Client: My target is a diguanylate cyclase (GGDEF) domain-containing protein from Paucidesulfovibrio gracilis, possibly just one domain of it: MDRIDHALARVARYGNRAGLLCLDINTFRSVNESLGLDVGDQVLREAGQRIQSSLREMDTAARMGDDEFVVVLQDIEDADEAVSVGQRIRKSLGRPFAACGTICRELVVSIGISVCPEHGTTVDALLKKADQAMYRAKRHKQGGVALWEDLLVV

My first template, the design to beat, is a 93-residue minibinder: SKEILEKIYNLLKELINYFGIPMEVEIDEGRLFLEPKENVLGVYPDPDGDFESYEREARYLRKKFKKELIKKVKENPEMKEKFDELIELSKKV

Predicted structure:
């Protein structure tokens, strides 16, 4: 959370953009049920490592629950850059996991994206919007990457 | 709040129906979605299909139809008042 605040402060100070990504591993419960909690924990650890490897040093990834991650992208040029990072992360998490052994399955990942300042300037606003975009992608069986879109503003 | 979402849903549904805008309003797990009707989409997502292709077309149509709604609302004072109420409610969600 404090890293998100730092990214927002940089936007206010320098006028650059920050991206917030909410990630959900749609199939994580299935991993726990079929492979057990120890394997599930290893999958989450490996997922975190893959997410971090997809990011620049200035970017941040944090786990926010059993099967959710938040990514903060600092100093991005536009929303398309955030979408590209989301696609790279989803592709990386779609590869088989070593922790799954011989019964490895691809993780289905849904990613929602909000951008500061266009979509808001507070942590709560950006998280809420990224979460809603993430859920839009989650309604599709294969997940995907969705950029937040205002209900009524064009 | 659940009450605010329902008011937004009803107002938005009334506006799009009144002007014949080919959109649908849905509430799913406490989240409100405004989507193009299936009959105006060129590609409909398969559960095993390509989300990005669907979303690109859907985003374009959502933008197009929102502009159409705003334009038509300006021509109708009663509907303009309802649209303004909708905007104020959407700030609370």
């Amino acid at each position: 959370m404090d890293r998100i605040d730092h990214a927002l402060a940089r936007v206010a100070r320098y006028g650059n953009r920050a991206g917030l990504l909410c990630l959900d591993i749609n199939t994580f419960r299935s991993v726990n049920e079929s492979l057990g909690l120890d394997v599930g924990d290893q999958v989450l650890r490996e997922a975190g490592q893959r997410i971090q490897s997809s990011l620049r040093e200035m970017d941040t990834a944090a786990r926010m629950g059993d099967d959710e991650f938040v990514v903060v992208l600092q100093d991005i040029e536009d929303a398309d850059e955030a979408v590209s990072v989301g696609q790279r992360i989803r592709k990386s998490l779609g590869r088989p996991f070593a922790a799954c052994g011989t019964i490895c399955r691809e993780l289905v990942v849904s990613i929602g994206i909000s951008v500061c300042p266009e979509h808001g300037t507070t942590v709560d606003a950006l998280l809420k919007k990224a979460d809603q975009a993430m859920y839009r992608a989650k309604r599709h069986k294969q997940g995907g990457v969705a950029l937040w879109e205002d209900l009524l503003v064009v | 709040s659940k009450e605010i979402l329902e008011k937004i849903y009803n107002l938005l549904k009334e506006l799009i129906n009144y002007f014949g805008i080919p959109m649908e309003v849905e509430i799913d797990e406490g989240r409100l979605f405004l989507e193009p009707k299936e009959n105006v989409l060129g590609v409909y997502p398969d559960p095993d299909g390509d989300f990005e292709s669907y979303e690109r077309e859907a985003r374009y149509l959502r933008k197009k139809f929102k502009k159409e709604l705003i334009k038509k609302v300006k021509e109708n004072p009663e509907m303009k008042e309802k649209f303004d109420e909708l905007i104020e409610l959407s700030k609370k969600v």

Where does it sit?

Consultant: Against the target helix bearing Y135, R136 and R139, the loop and strand after it, and the tail from E149 to V154. All structures and outcomes here are computed estimates, and none has been measured. Edits are always in the binder, and residues numbered above 93 are always the target's.

Client: The first candidate is E29N/F33Y/R62H. Loop residue E29 grazes Y135, strand residue F33 lies against Y135, R136 and R139, and helix residue R62 forms a salt bridge with E149. Does the modelled complex tighten or loosen?

Consultant: It loosens. Y33 keeps only R136, and H62 loses the bridge. Either loss could be responsible.

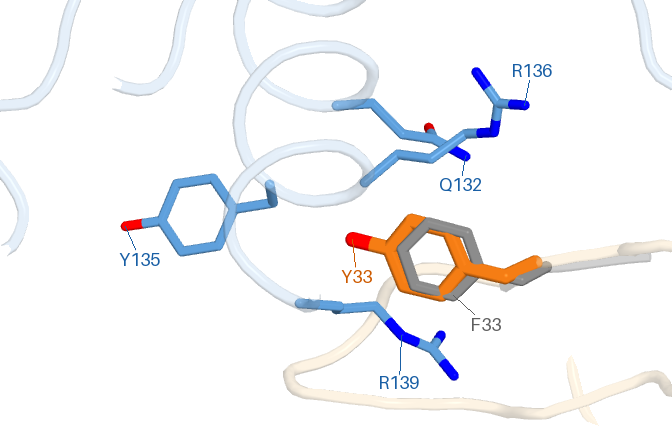
F33Y beside target Y135, R136 and R139, with the old side chain gray, the new one orange and the target's residues blue. Dashes in these pictures mark polar contacts in a single prediction; the discussion ignores those that don't recur across predictions.

Client: R31 pairs with D131, D48 with K141 and R62 with E149, while Y54 touches H140. Would R31E/D48P/Y54H/R62N disrupt binding?

Consultant: Yes, severely, in the prediction. No reliable pose emerges, plausibly because three salt bridges are removed and E31 would face the acidic D131.

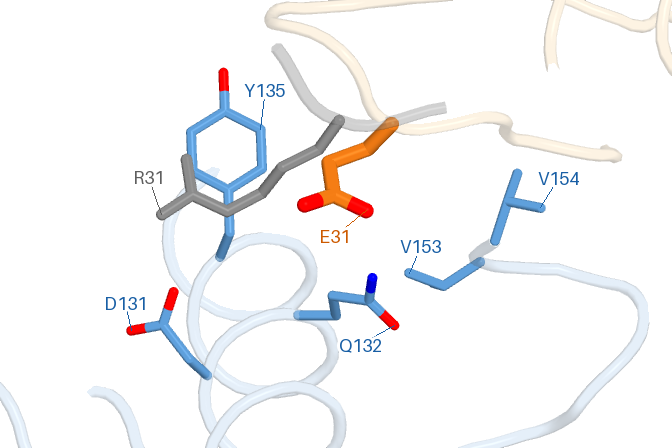
R31E near target D131, Q132 and Y135.

Client: E26 pairs with R139, K66 grips E149 and the tail beyond, I70 grazes that tail, and L86 touches L152. Suppose I claim E26D/K66A/I70V/L86R binds better. Do you agree?

Consultant: I disagree; it is predicted to be about equal, so the template stays. D26 keeps its bridge, A66 retains only L152, and R86 hydrogen-bonds to the L152 backbone. New tail contacts may offset the lost ones.

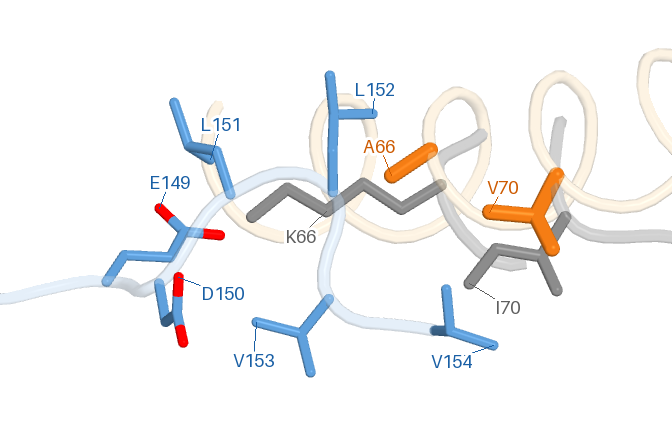
K66A/I70V along target E149 to V154.

Client: L32 touches L151 and makes a backbone hydrogen bond to Q132, R62 pairs with E149, and K63 touches V154. Is L32F/R62Q/K63Q going to bind worse?

Consultant: Yes, far worse by the computation. Without a dependable pose, I can only suspect crowding by F32 or the lost charge at 62.

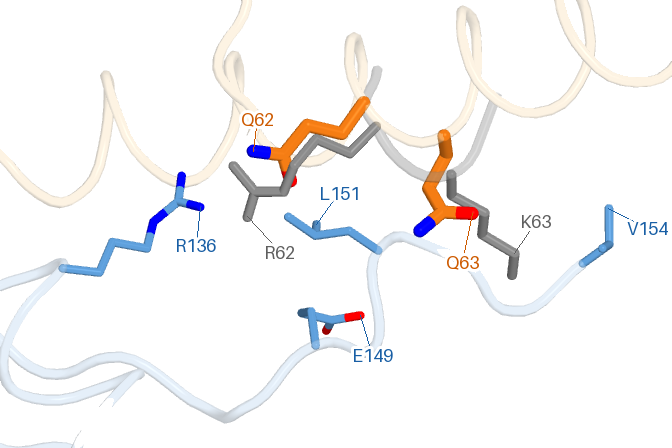
R62Q/K63Q near target R136, E149 and V154.

Client: R31 pairs with D131, F51 in the third helix covers A137, H140 and G144 to A146, and S90 grazes L152. Would R31Y/F51I/S90R bind any differently?

Consultant: Yes, it is predicted to bind more strongly, and it becomes the template. Y31 lies along K128, D131, Q132 and Y135, hydrogen-bonding to D131. I51 touches H140 and Q142, and binder R90 pairs with D150. The broad ring and new charge pair probably help, though no edit is isolated.

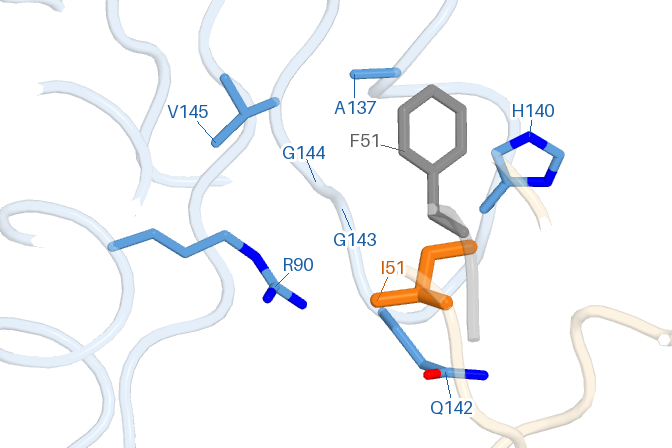
F51I near target A137, H140, Q142 and V145.

Client: Next is E29Q/Y31M/E35D/I70V. E29 touches Y135, Y31 spans the target helix, E35 bridges R136 and R139, and I70 grazes L152. Tighter or looser in the model?

Consultant: Much looser. M31 loses K128 and D131, and D35 reaches only R136. Methionine lacks tyrosine's hydroxyl and aspartate is shorter than glutamate, and both may matter.

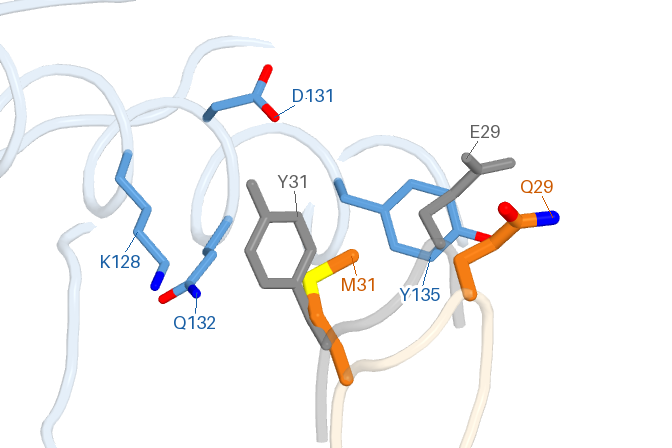
Y31M/E29Q near target K128, D131, Q132 and Y135.

Client: E26 pairs with R139, Y31 bonds to D131, and Y54 rests on H140. Would E26D/Y31H/Y54H disrupt binding?

Consultant: Yes, predicted binding falls sharply. D26 keeps its bridge, but H31 holds only Q132 and H54 hardly reaches H140, suggesting the smaller rings cover too little.

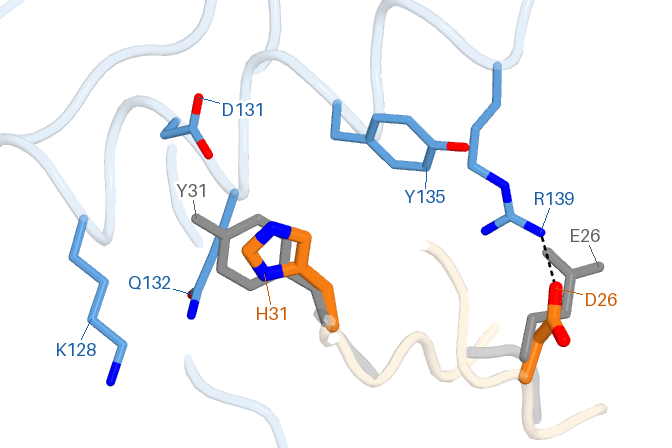
Y31H/E26D near target D131, Q132 and R139.

Client: I8 in the first helix grazes L151, and K67 touches V154. I claim I8F/K67R beats the template. Agreed?

Consultant: No, it is expected to bind worse. R67 keeps V154 and F8 gains L151 and L152, but binder L12 and I87 lose their tail contacts. The bulky ring may displace existing packing.

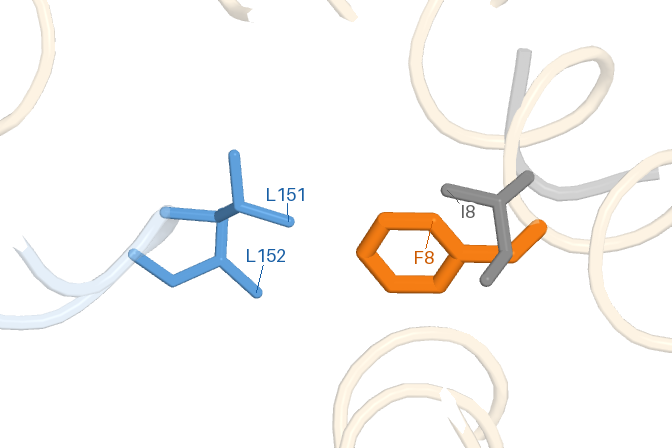
I8F beside target L151 and L152.

Client: Y31 reaches from K128 to Y135, and E52 touches target Q87. Is Y31I/E52K going to bind worse?

Consultant: Yes, far worse in the model. I31 loses K128 and D131, as methionine does, and K52 has no stable partner. Hydrophobicity alone seems insufficient at 31, though the charge reversal could contribute.

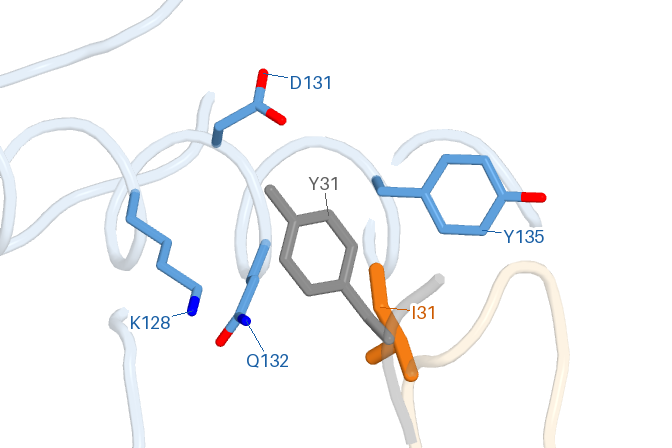
Y31I near target K128, D131, Q132 and Y135.

Client: F33 contacts Q132, Y135, R136 and R139, loop residue P45 touches H140, and R62 pairs with E149. Would F33H/P45T/R62S bind differently?

Consultant: Yes, predicted binding is far weaker. H33 keeps only R136, T45 loses contact, and S62 replaces the salt bridge with a hydrogen bond. The losses probably add up.

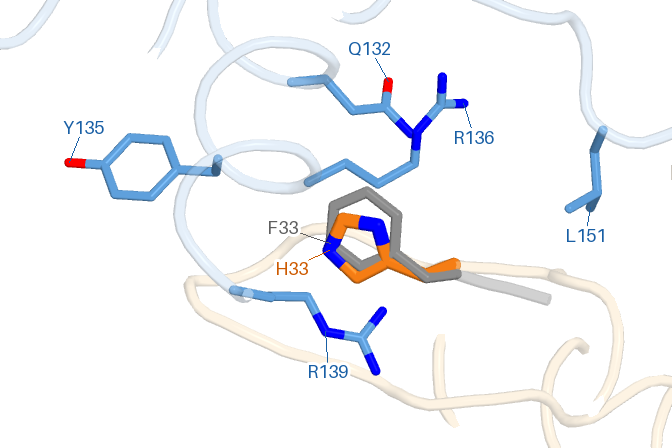
F33H near target Q132, Y135, R136 and R139.

Client: P45 and I51 touch H140, K63 touches V154, and V93 makes a backbone hydrogen bond to K128. Does P45A/I51V/K63E/V93F tighten or loosen the modelled complex?

Consultant: It loosens it. E63 keeps V154, but A45 and V51 lose H140, and F93 merely brushes K128. A weaker hold at those two spots may explain it.

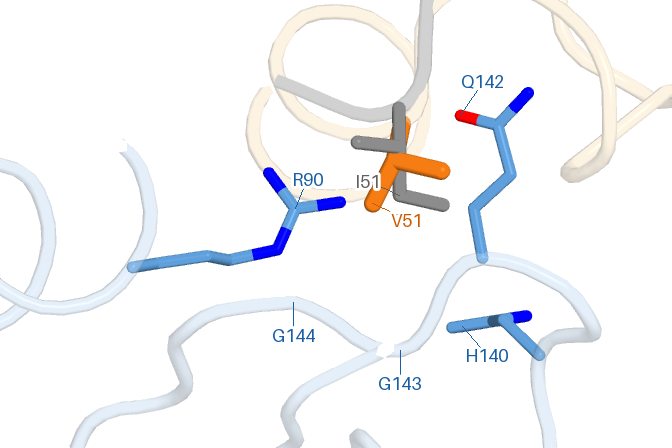
I51V near target H140 and Q142.

Client: I51 touches H140 and Q142, R59 binds L147 and E149, and K66 grips the tail. Would I51T/R59Y/K66R disrupt binding?

Consultant: Yes, badly, as computed. T51 gains a hydrogen bond to target R90, but Y59 loses L147 and the E149 bridge, and R66 keeps only E149. Since alanine is tolerated at 66 in another combination, I tentatively suspect position 59.

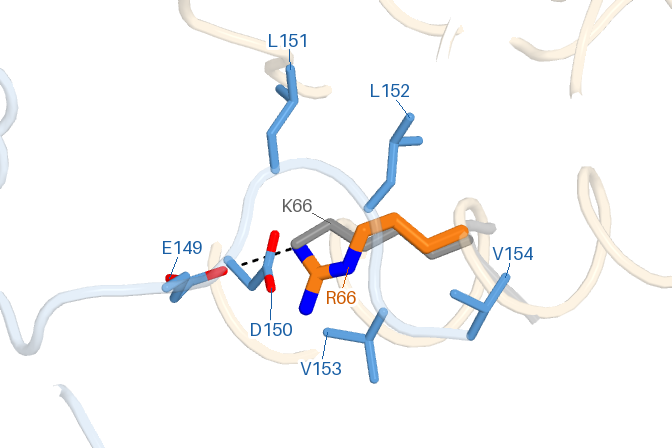
K66R along target E149 to V154.

Client: F33 lies on the target helix, G49 grazes Q142, I51 touches H140 and Q142, and F83 meets L152. Would you agree that F33R/G49F/I51T/F83H binds better?

Consultant: I disagree; the prediction is far worse. There is no trustworthy pose to read, but R33 could be repelled by R136 and R139.

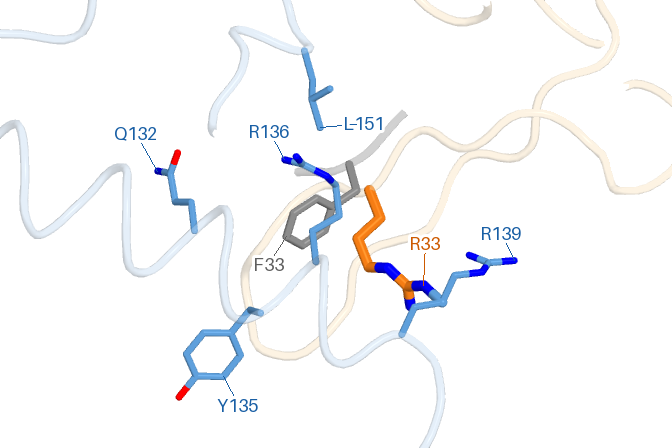
F33R near target Y135, R136 and R139.

Client: E26 pairs with R139, F33 covers the same helix, and K66 holds the tail. Is E26P/F33W/K66R going to bind worse?

Consultant: Yes, it is modelled as far worse. P26 cannot form the bridge, W33 loses Q132 and Y135, and R66 loses L151 and V154. Proline may also distort the binder's first strand.

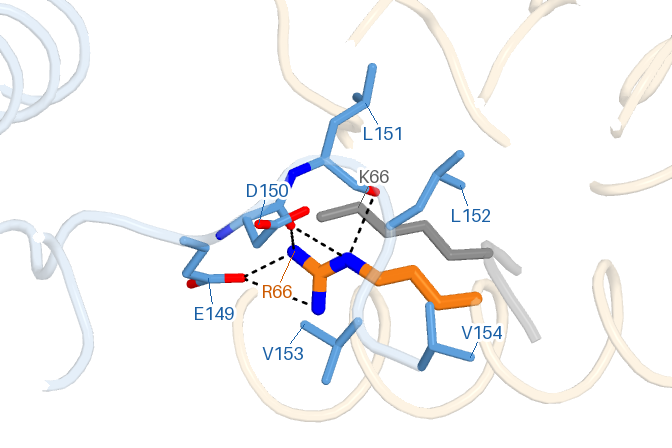
K66R near target E149, D150 and L152.

Client: E35 bridges R136 and R139, Y54 touches H140, R59 pairs with E149, and binder R90 with D150. Would E35P/Y54L/R59E/R90K change binding?

Consultant: Yes, expected binding is much weaker. The pose is uncertain, but proline within a strand and glutamate facing E149 are plausible causes.

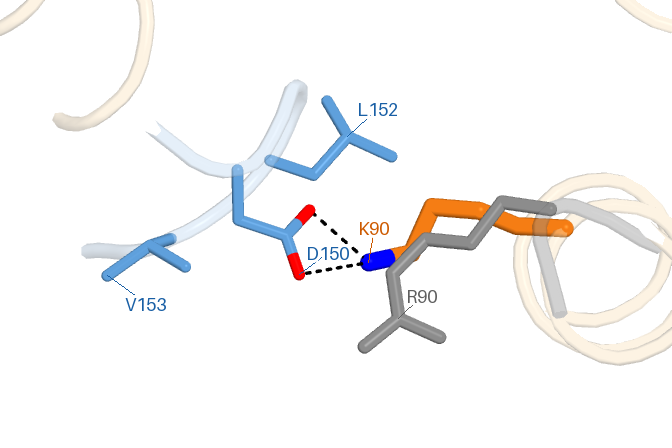
Binder edit R90K near target D150 and L152.

Client: I51 touches H140 and Q142, and L86 in the fourth helix touches L152. Does I51S/L86V tighten or loosen the modelled complex?

Consultant: It tightens it, giving a new template. S51 keeps H140 and hydrogen-bonds to target R90, while V86 keeps L152, which binder L12 now also reaches. Threonine makes that bond in a much weaker candidate, so snugger tail packing may matter too.

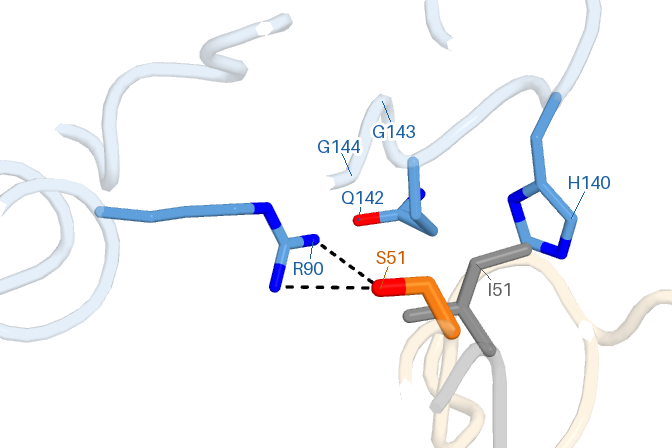
I51S near target R90, H140 and G143.

Client: D28 hydrogen-bonds to Y135, N39 has no stable partner, K63 touches V154, and I70 grazes L152. Would D28I/N39V/K63Q/I70T disrupt binding?

Consultant: No, it enhances predicted binding and is carried forward. I28 and V39 only brush R139, Q63 keeps V154, and T70 makes no lasting contact, which doesn't explain the gain. New hydrogen bonds involving backbone might: L32 to Q132, G49 to H140, and S51 to G143 in place of target R90.

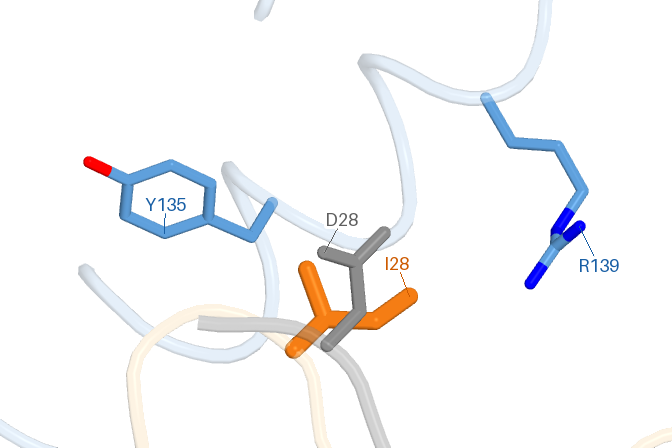
D28I near target Y135 and R139.

Client: Which design is best overall?

Consultant: The one carrying D28I/R31Y/N39V/F51S/K63Q/I70T/L86V/S90R, which has a confidently modelled interface and is predicted to bind far better than the start: SKEILEKIYNLLKELINYFGIPMEVEIIEGYLFLEPKEVVLGVYPDPDGDSESYEREARYLRQKFKKELTKKVKENPEMKEKFDEVIELRKKV

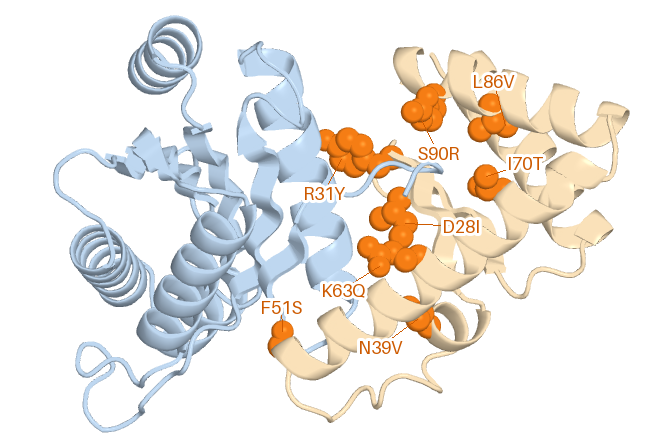
The final complex, with the target pale blue, the binder pale orange and side chains differing from the start as orange spheres.

Client: What does this target want from a binder?

Consultant: Against its helix, the predictions favor tyrosine at 31, phenylalanine at 33, and acids at 26 and 35 facing R139 and R136. Near its H140 loop, they favor serine at 51 and tyrosine at 54. Its tail is both acidic and hydrophobic, suiting arginines at binder 59, 62 and 90, with nonpolar side chains at 12, 32, 83, 86 and 87 around L151 and L152.

They disfavor replacing Y31 or F33, prolines in the strands, extra bulk at 8, and losing the positive charges at 59 and 62. Every candidate combines edits, so each single-position preference remains an inference.